# A minibinder for a Paenibacillus ester cyclase

The target was an ester cyclase from Paenibacillus.

Target sequence: MSTTRQQQVEAAVKWIEEAWKAGTLSQTGQAFIGQLEEAFTDRQYEVDDVMVQGEKVIARVVITGKHTGIFAGIPATGKTVRITQFHEFTVNDGRIVHRFGWYDTGTMLPQLQTGA

Starting binder sequence: SSESVVVAVREDTPENRRRARRAIRELRRLLREHPDISDLARGGVRRSIRLLRRWLRDPDPDGRGVWVAVKYQDAN

Folding the sequences together gives this model.
Amino acid sequence: MSTTRQQQVEAAVKWIEEAWKAGTLSQTGQAFIGQLEEAFTDRQYEVDDVMVQGEKVIARVVITGKHTGIFAGIPATGKTVRITQFHEFTVNDGRIVHRFGWYDTGTMLPQLQTGA
Amino acid sequence: SSESVVVAVREDTPENRRRARRAIRELRRLLREHPDISDLARGGVRRSIRLLRRWLRDPDPDGRGVWVAVKYQDAN
């Protein structure tokens, strides 16, 4: 196992944990959408895959929560949802210099539908 | 610096159409400004653009709506 690879993975995972603790990993950033921490309870996260290619580390993160408040105009459904995020870190000399994050945007709101 | 494109649209309103169009413009700008992101990340942004464009053509085809969230953060 490469010491450089291990350092890169550790930096990415630590960043994700700190963002979770700070409440920024689950933020939507838009008032009209609502906030995940207000609309969902029993929230948890998991880093369920990490890939390293050169100086890049890509992490797949799954956040789960129970839909107990209004979100994106949808009243509470009581359903548990899974929100997948991807983070691509550029790591130089053990330090994150850039991060690009994107969410699996096509799968969350359908989970909140109450049927036809 | 940091950049964020976050939008959710479901109901077909003039405001949601404006939000969707603005989000598409911002996502295209992110692609131009960050040519060094991986093919995986680029694909994720392109998929978000396609979802928003599909919604604009046929809003609420099955009541689902579209949520898009893309973030970029520079350490300096």

All structures and outcomes described here were computed, and none was measured in the laboratory.

## The binder's helices, first strand and S38 loop

Round 1 tried L40→W + S48→Y, and predicted affinity was lower than for the starting design, which remained the baseline. In the binder's second helix, W40 kept leucine's contacts with target I58 and W102 and added F86. S48 had only grazed target T105, whereas Y48 packed against W102 and T105 and hydrogen-bonded to the Y103 backbone. Binder W67 and K71 lost contacts, however, so accommodating two large rings may have carried a cost elsewhere.

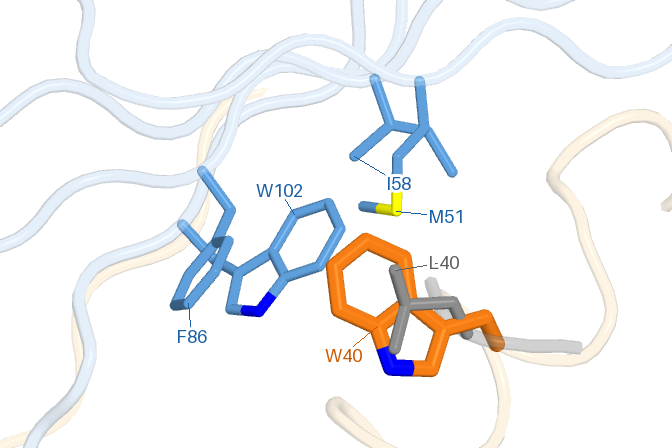
L40→W, with the old side chain in gray, the new one in orange, and target M51, I58, F86 and W102 in blue. These views use one predicted model apiece and draw its polar contacts as dashes; only those that persist from model to model count as bonds in the text.

In round 2, V6→H left predicted affinity about the same and was not kept. Valine, in the first strand, lay against target T28 and Q30; histidine also reached I33, without evident benefit.

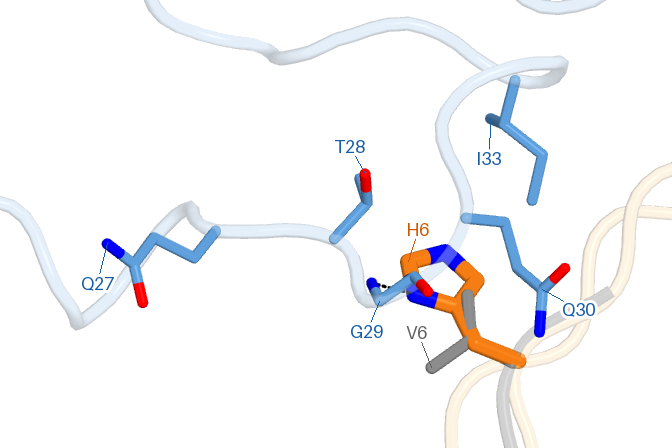
V6→H beside target T28, Q30 and I33.

With A8→T + S38→D, the round 3 variant was predicted to bind far worse. Binder A8 had touched target I33, while loop residue S38 had hydrogen-bonded to target E88 through both backbone and side chain. The variant could not be placed reliably on the target. Aspartate might repel E88, but either substitution could have been responsible.

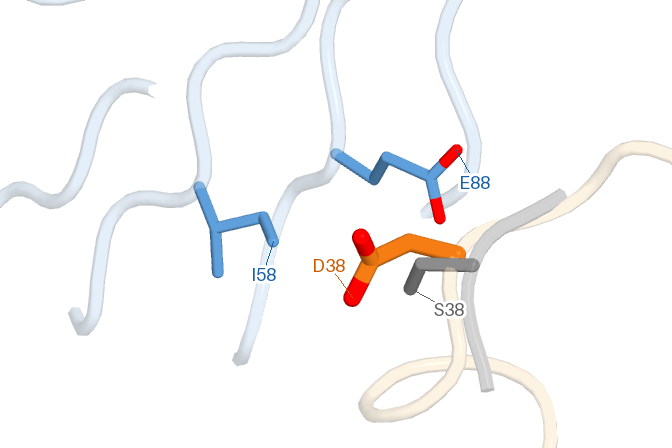
S38→D near target I58 and E88.

Round 4 combined S38→K + Q73→D, and predicted affinity was far lower, again with no dependable model of the complex. Besides removing the serine hydroxyl, the pair replaced a second-strand glutamine that had formed backbone and side-chain hydrogen bonds with target R99. Each new charge was opposite to that of its nearby target residue, but this was evidently not enough.

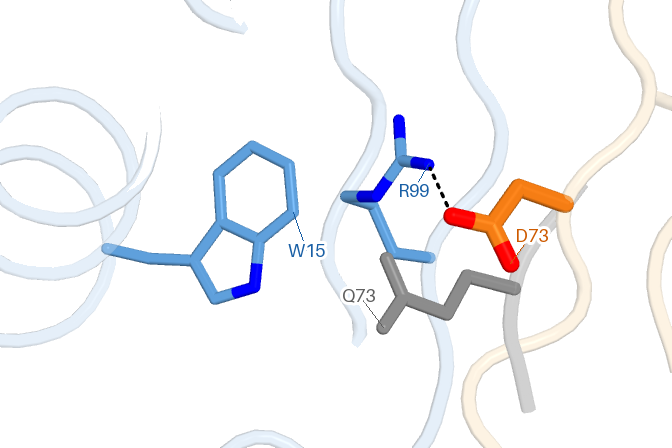
Q73→D near target W15 and R99.

R19→F, in round 5, also gave far lower predicted affinity. This first-helix arginine had rested against target F32. Pairing two aromatic rings can be favorable, but the variant had no trustworthy binding arrangement, leaving the loss unexplained.

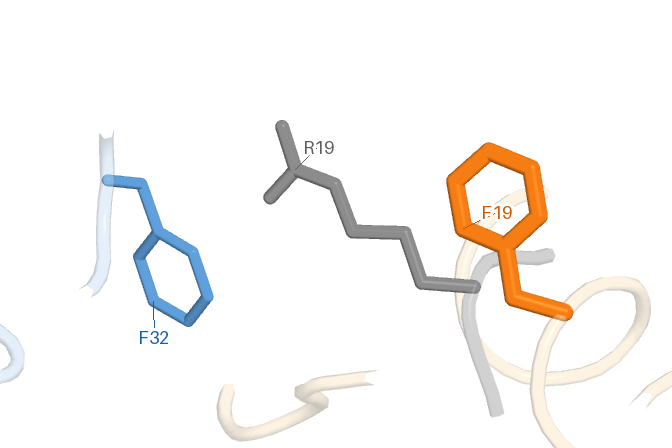
R19→F beside target F32.

## Around the target's F100–Q113 stretch

Round 6 introduced V68→D, which was predicted to bind far worse. The second-strand valine had packed against target T105, and the variant's placement was too uncertain to assign contacts. Aspartate is a poor strand former and is costly to shield from water, so the position may need a compact, nonpolar side chain.

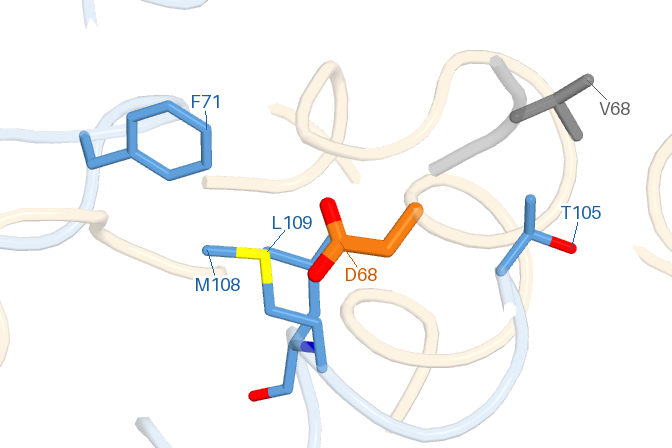
V68→D laid onto the earlier design's pose, with target F71, T105, M108 and L109.

In round 7, G63→E made little difference to predicted affinity, and the starting design was still the baseline. The loop glycine's backbone had hydrogen-bonded to target Q113, while glutamate made no consistent target contact, suggesting that this bond was dispensable.

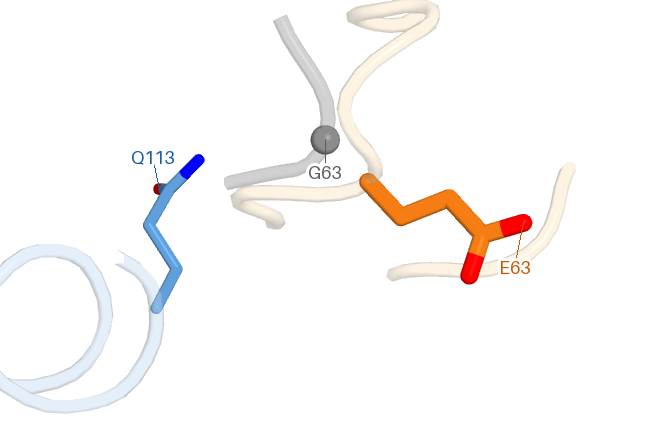
G63→E near target Q113.

Round 8 tried R64→P, and predicted affinity was higher, making this the new baseline. Arginine had touched target P110; proline lay against L109, P110 and Q113. Its nonpolar ring plausibly suited that largely hydrophobic patch, and its restricted backbone may have steadied the binder's loop. The gain came despite a lost salt bridge between binder R47 and target D104.

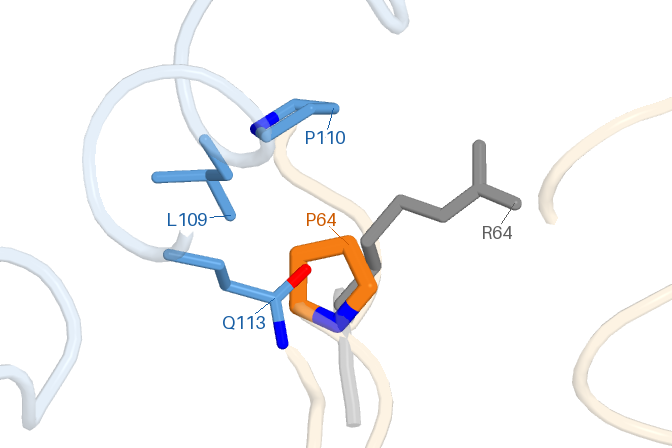
R64→P with target L109, P110 and Q113.

With V45→E in round 9, the design was predicted to bind far worse. This second-helix position packed against target F100 both before and after, but a carboxylate is probably a poor partner for that hydrophobic ring. Farther along the helix, binder S48 and L51 lost their contacts with target T105.

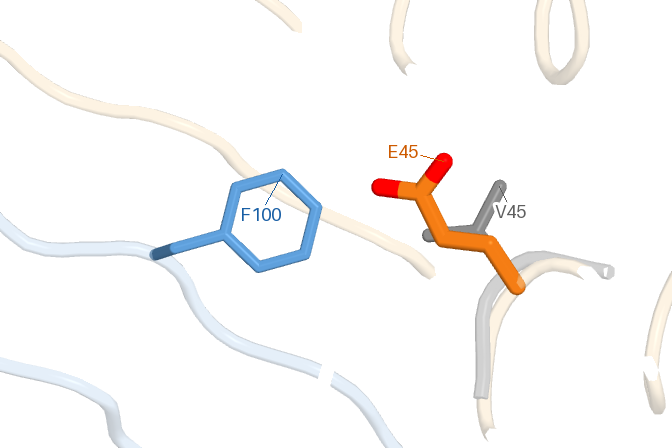
V45→E beside target F100.

Round 10 tested S38→K alone, and predicted affinity was far lower. Serine's hydrogen bonds to target E88 gave way to a complex that could not be modelled with confidence. This substitution could therefore account for round 4, leaving the effect of Q73→D unknown. Serine's small size and bonding geometry probably mattered more than an opposite charge.

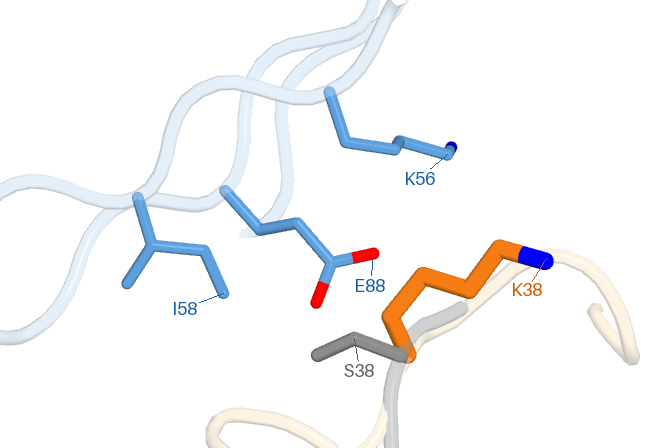
S38→K near target K56, I58 and E88.

In round 11, P64→Y lowered predicted affinity, so proline stayed. Tyrosine touched the same target residues, L109, P110 and Q113, but the backbone of binder D62 lost its hydrogen bond to Q113. This supported the idea that proline helped by shaping the loop as well as by packing.

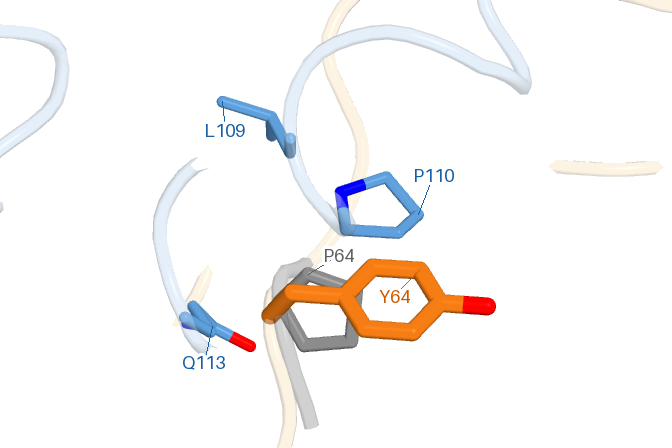
P64→Y with target L109, P110 and Q113.

## The binder's two strands and nearby loops

Round 12 paired A8→R + A69→I and was predicted to bind far worse. R8 kept alanine's contact with target I33, added F32 and hydrogen-bonded to the A72 backbone. I69 retained packing and backbone pairing with target Y103 and reached T28. Meanwhile, binder R19 lost target F32, and binder S48 and L51 lost target T105. Charge in a hydrophobic patch or crowding at position 69 might have been responsible; the two were not separated.

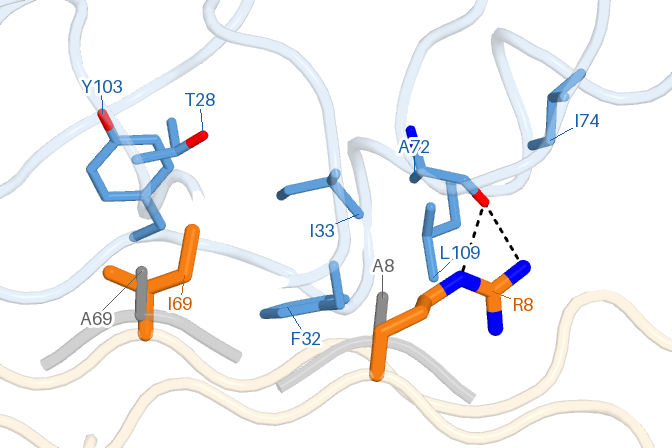
A8→R + A69→I with target T28, F32, I33, A72 and Y103.

Round 13 made V68→Y, and predicted affinity was far lower. Valine only brushed target T105 in this baseline, and tyrosine merely skimmed W102, Y103 and T105. These contacts did not explain the drop, although both this result and V68→D fitted a need for a compact, nonpolar residue.

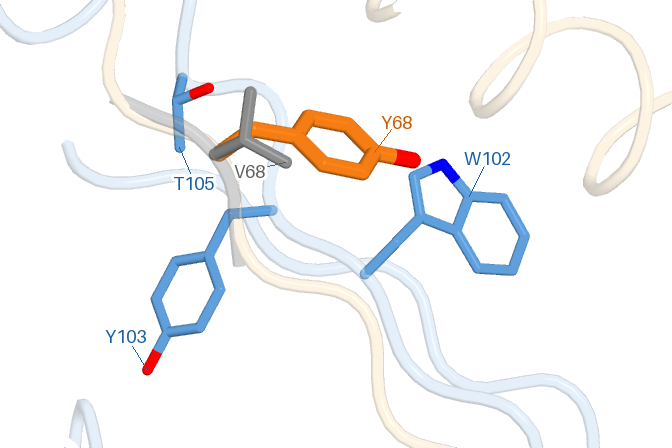
V68→Y near target W102, Y103 and T105.

V6→T, in round 14, left predicted affinity essentially unchanged and was not carried forward. Threonine kept valine's contact with target Q30, added I33 and hydrogen-bonded to the T28 backbone. Such a bond may gain little when it simply replaces one to water.

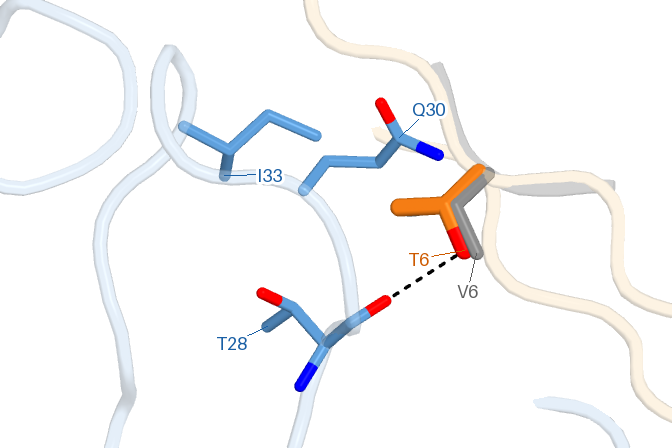
V6→T beside target T28, Q30 and I33.

The round 15 variant, V6→L, was predicted to bind worse. Leucine spread across target T28, G29 and Q30, where valine had touched Q30. The contacts offered no clear reason, and size alone seemed unlikely because histidine had been tolerated.

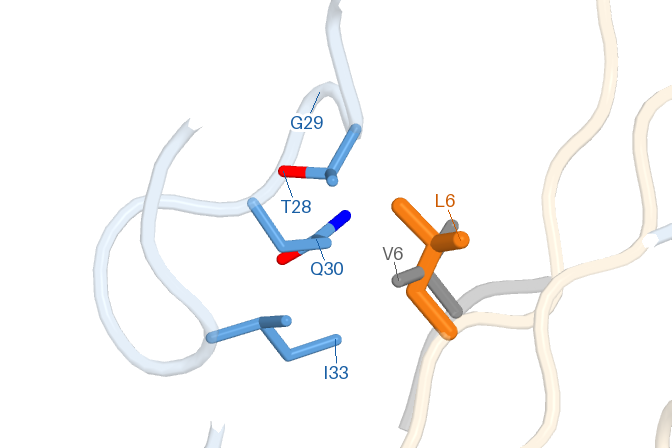
V6→L beside target T28, G29, Q30 and I33.

Round 16 combined A8→Y + I37→V, giving higher predicted affinity and a new baseline. Where alanine had touched only target I33, tyrosine also covered F32, A72 and L109 and hydrogen-bonded to the A72 backbone. Binder R19 lost target F32, and binder W67 exchanged target L109 for T28. Loop residue V37 lay against target F100, as isoleucine had. An uncharged ring with a polar tip plausibly suited the patch around I33, but neither substitution was tested alone.

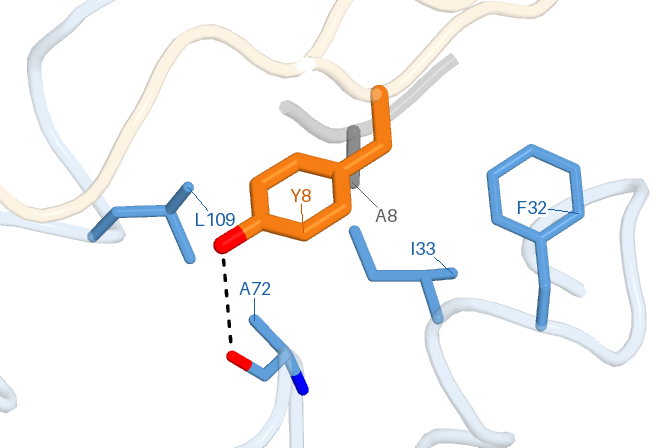
A8→Y with target F32, I33, A72 and L109.

In round 17, V6→D was predicted to bind about as well as the baseline, and valine was retained. Aspartate preserved the packing against target G29 and Q30 and added hydrogen bonds to both. As with threonine, extra polar contacts to this target loop brought no clear advantage.

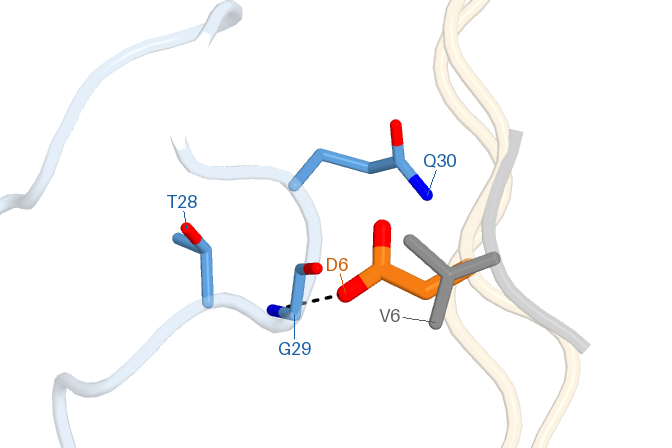
V6→D beside target T28, G29 and Q30.

Round 18 tried A75→L, which was predicted to bind better and became the baseline. Just beyond the second strand, both alanine and leucine packed against target V97 and paired with its backbone. Binder Q73 and D74 gained packing against target R99 and H98, respectively. The larger hydrophobic side chain may have covered V97 more fully and settled this end of the strand.

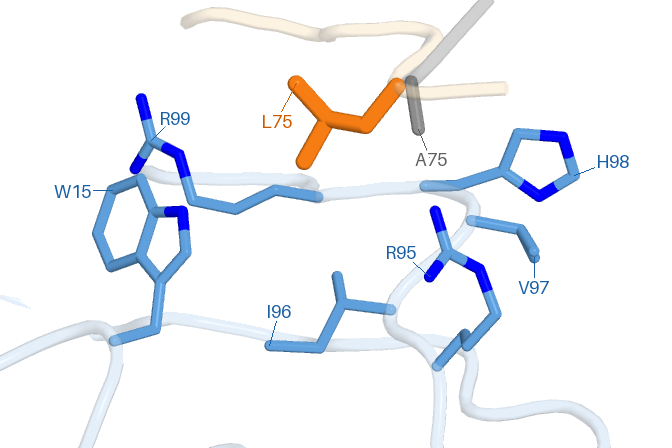
A75→L with target W15, I96, V97, H98 and R99.

## The interface as a whole

The best design carried A8→Y + I37→V + R64→P + A75→L and was predicted to bind far better than the start.

Final binder sequence: SSESVVVYVREDTPENRRRARRAIRELRRLLREHPDVSDLARGGVRRSIRLLRRWLRDPDPDGPGVWVAVKYQDLN

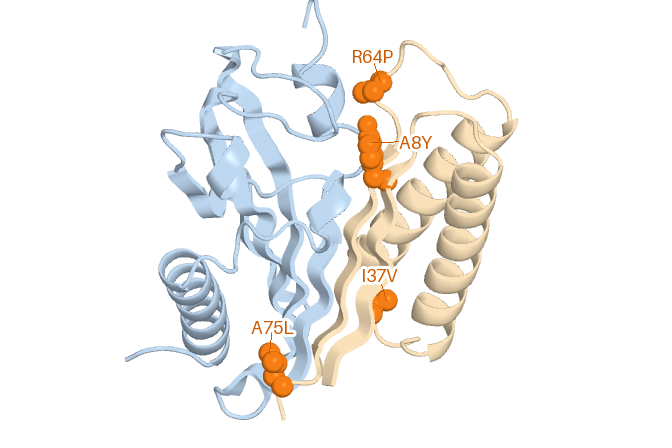
The final complex, with the target in pale blue, the binder in pale orange and the side chains that differ from the start as orange spheres.

The predictions favored a binder whose second strand paired with the target's V97–Y103 strand, through the backbones of binder positions 69, 71, 73 and 75. Alongside it, nonpolar binder residues V37, L40, A41, V45 and V70 covered target F100 and W102, while the small, polar S38 hydrogen-bonded to target E88. The preferred additions were a rigid proline at 64, a hydrophobic leucine at 75, and an aromatic tyrosine at 8 together with valine at 37.

The predictions argued against charged residues at binder positions 38, 45 and 68, to the extent these were tried, and against aromatic replacements at 19, 64 and 68. The pairs L40→W + S48→Y and A8→R + A69→I were also disfavored. Position 63 accepted glutamate, and position 6 accepted several polar residues but not leucine. Throughout, touching more of the target did not by itself mean higher predicted affinity.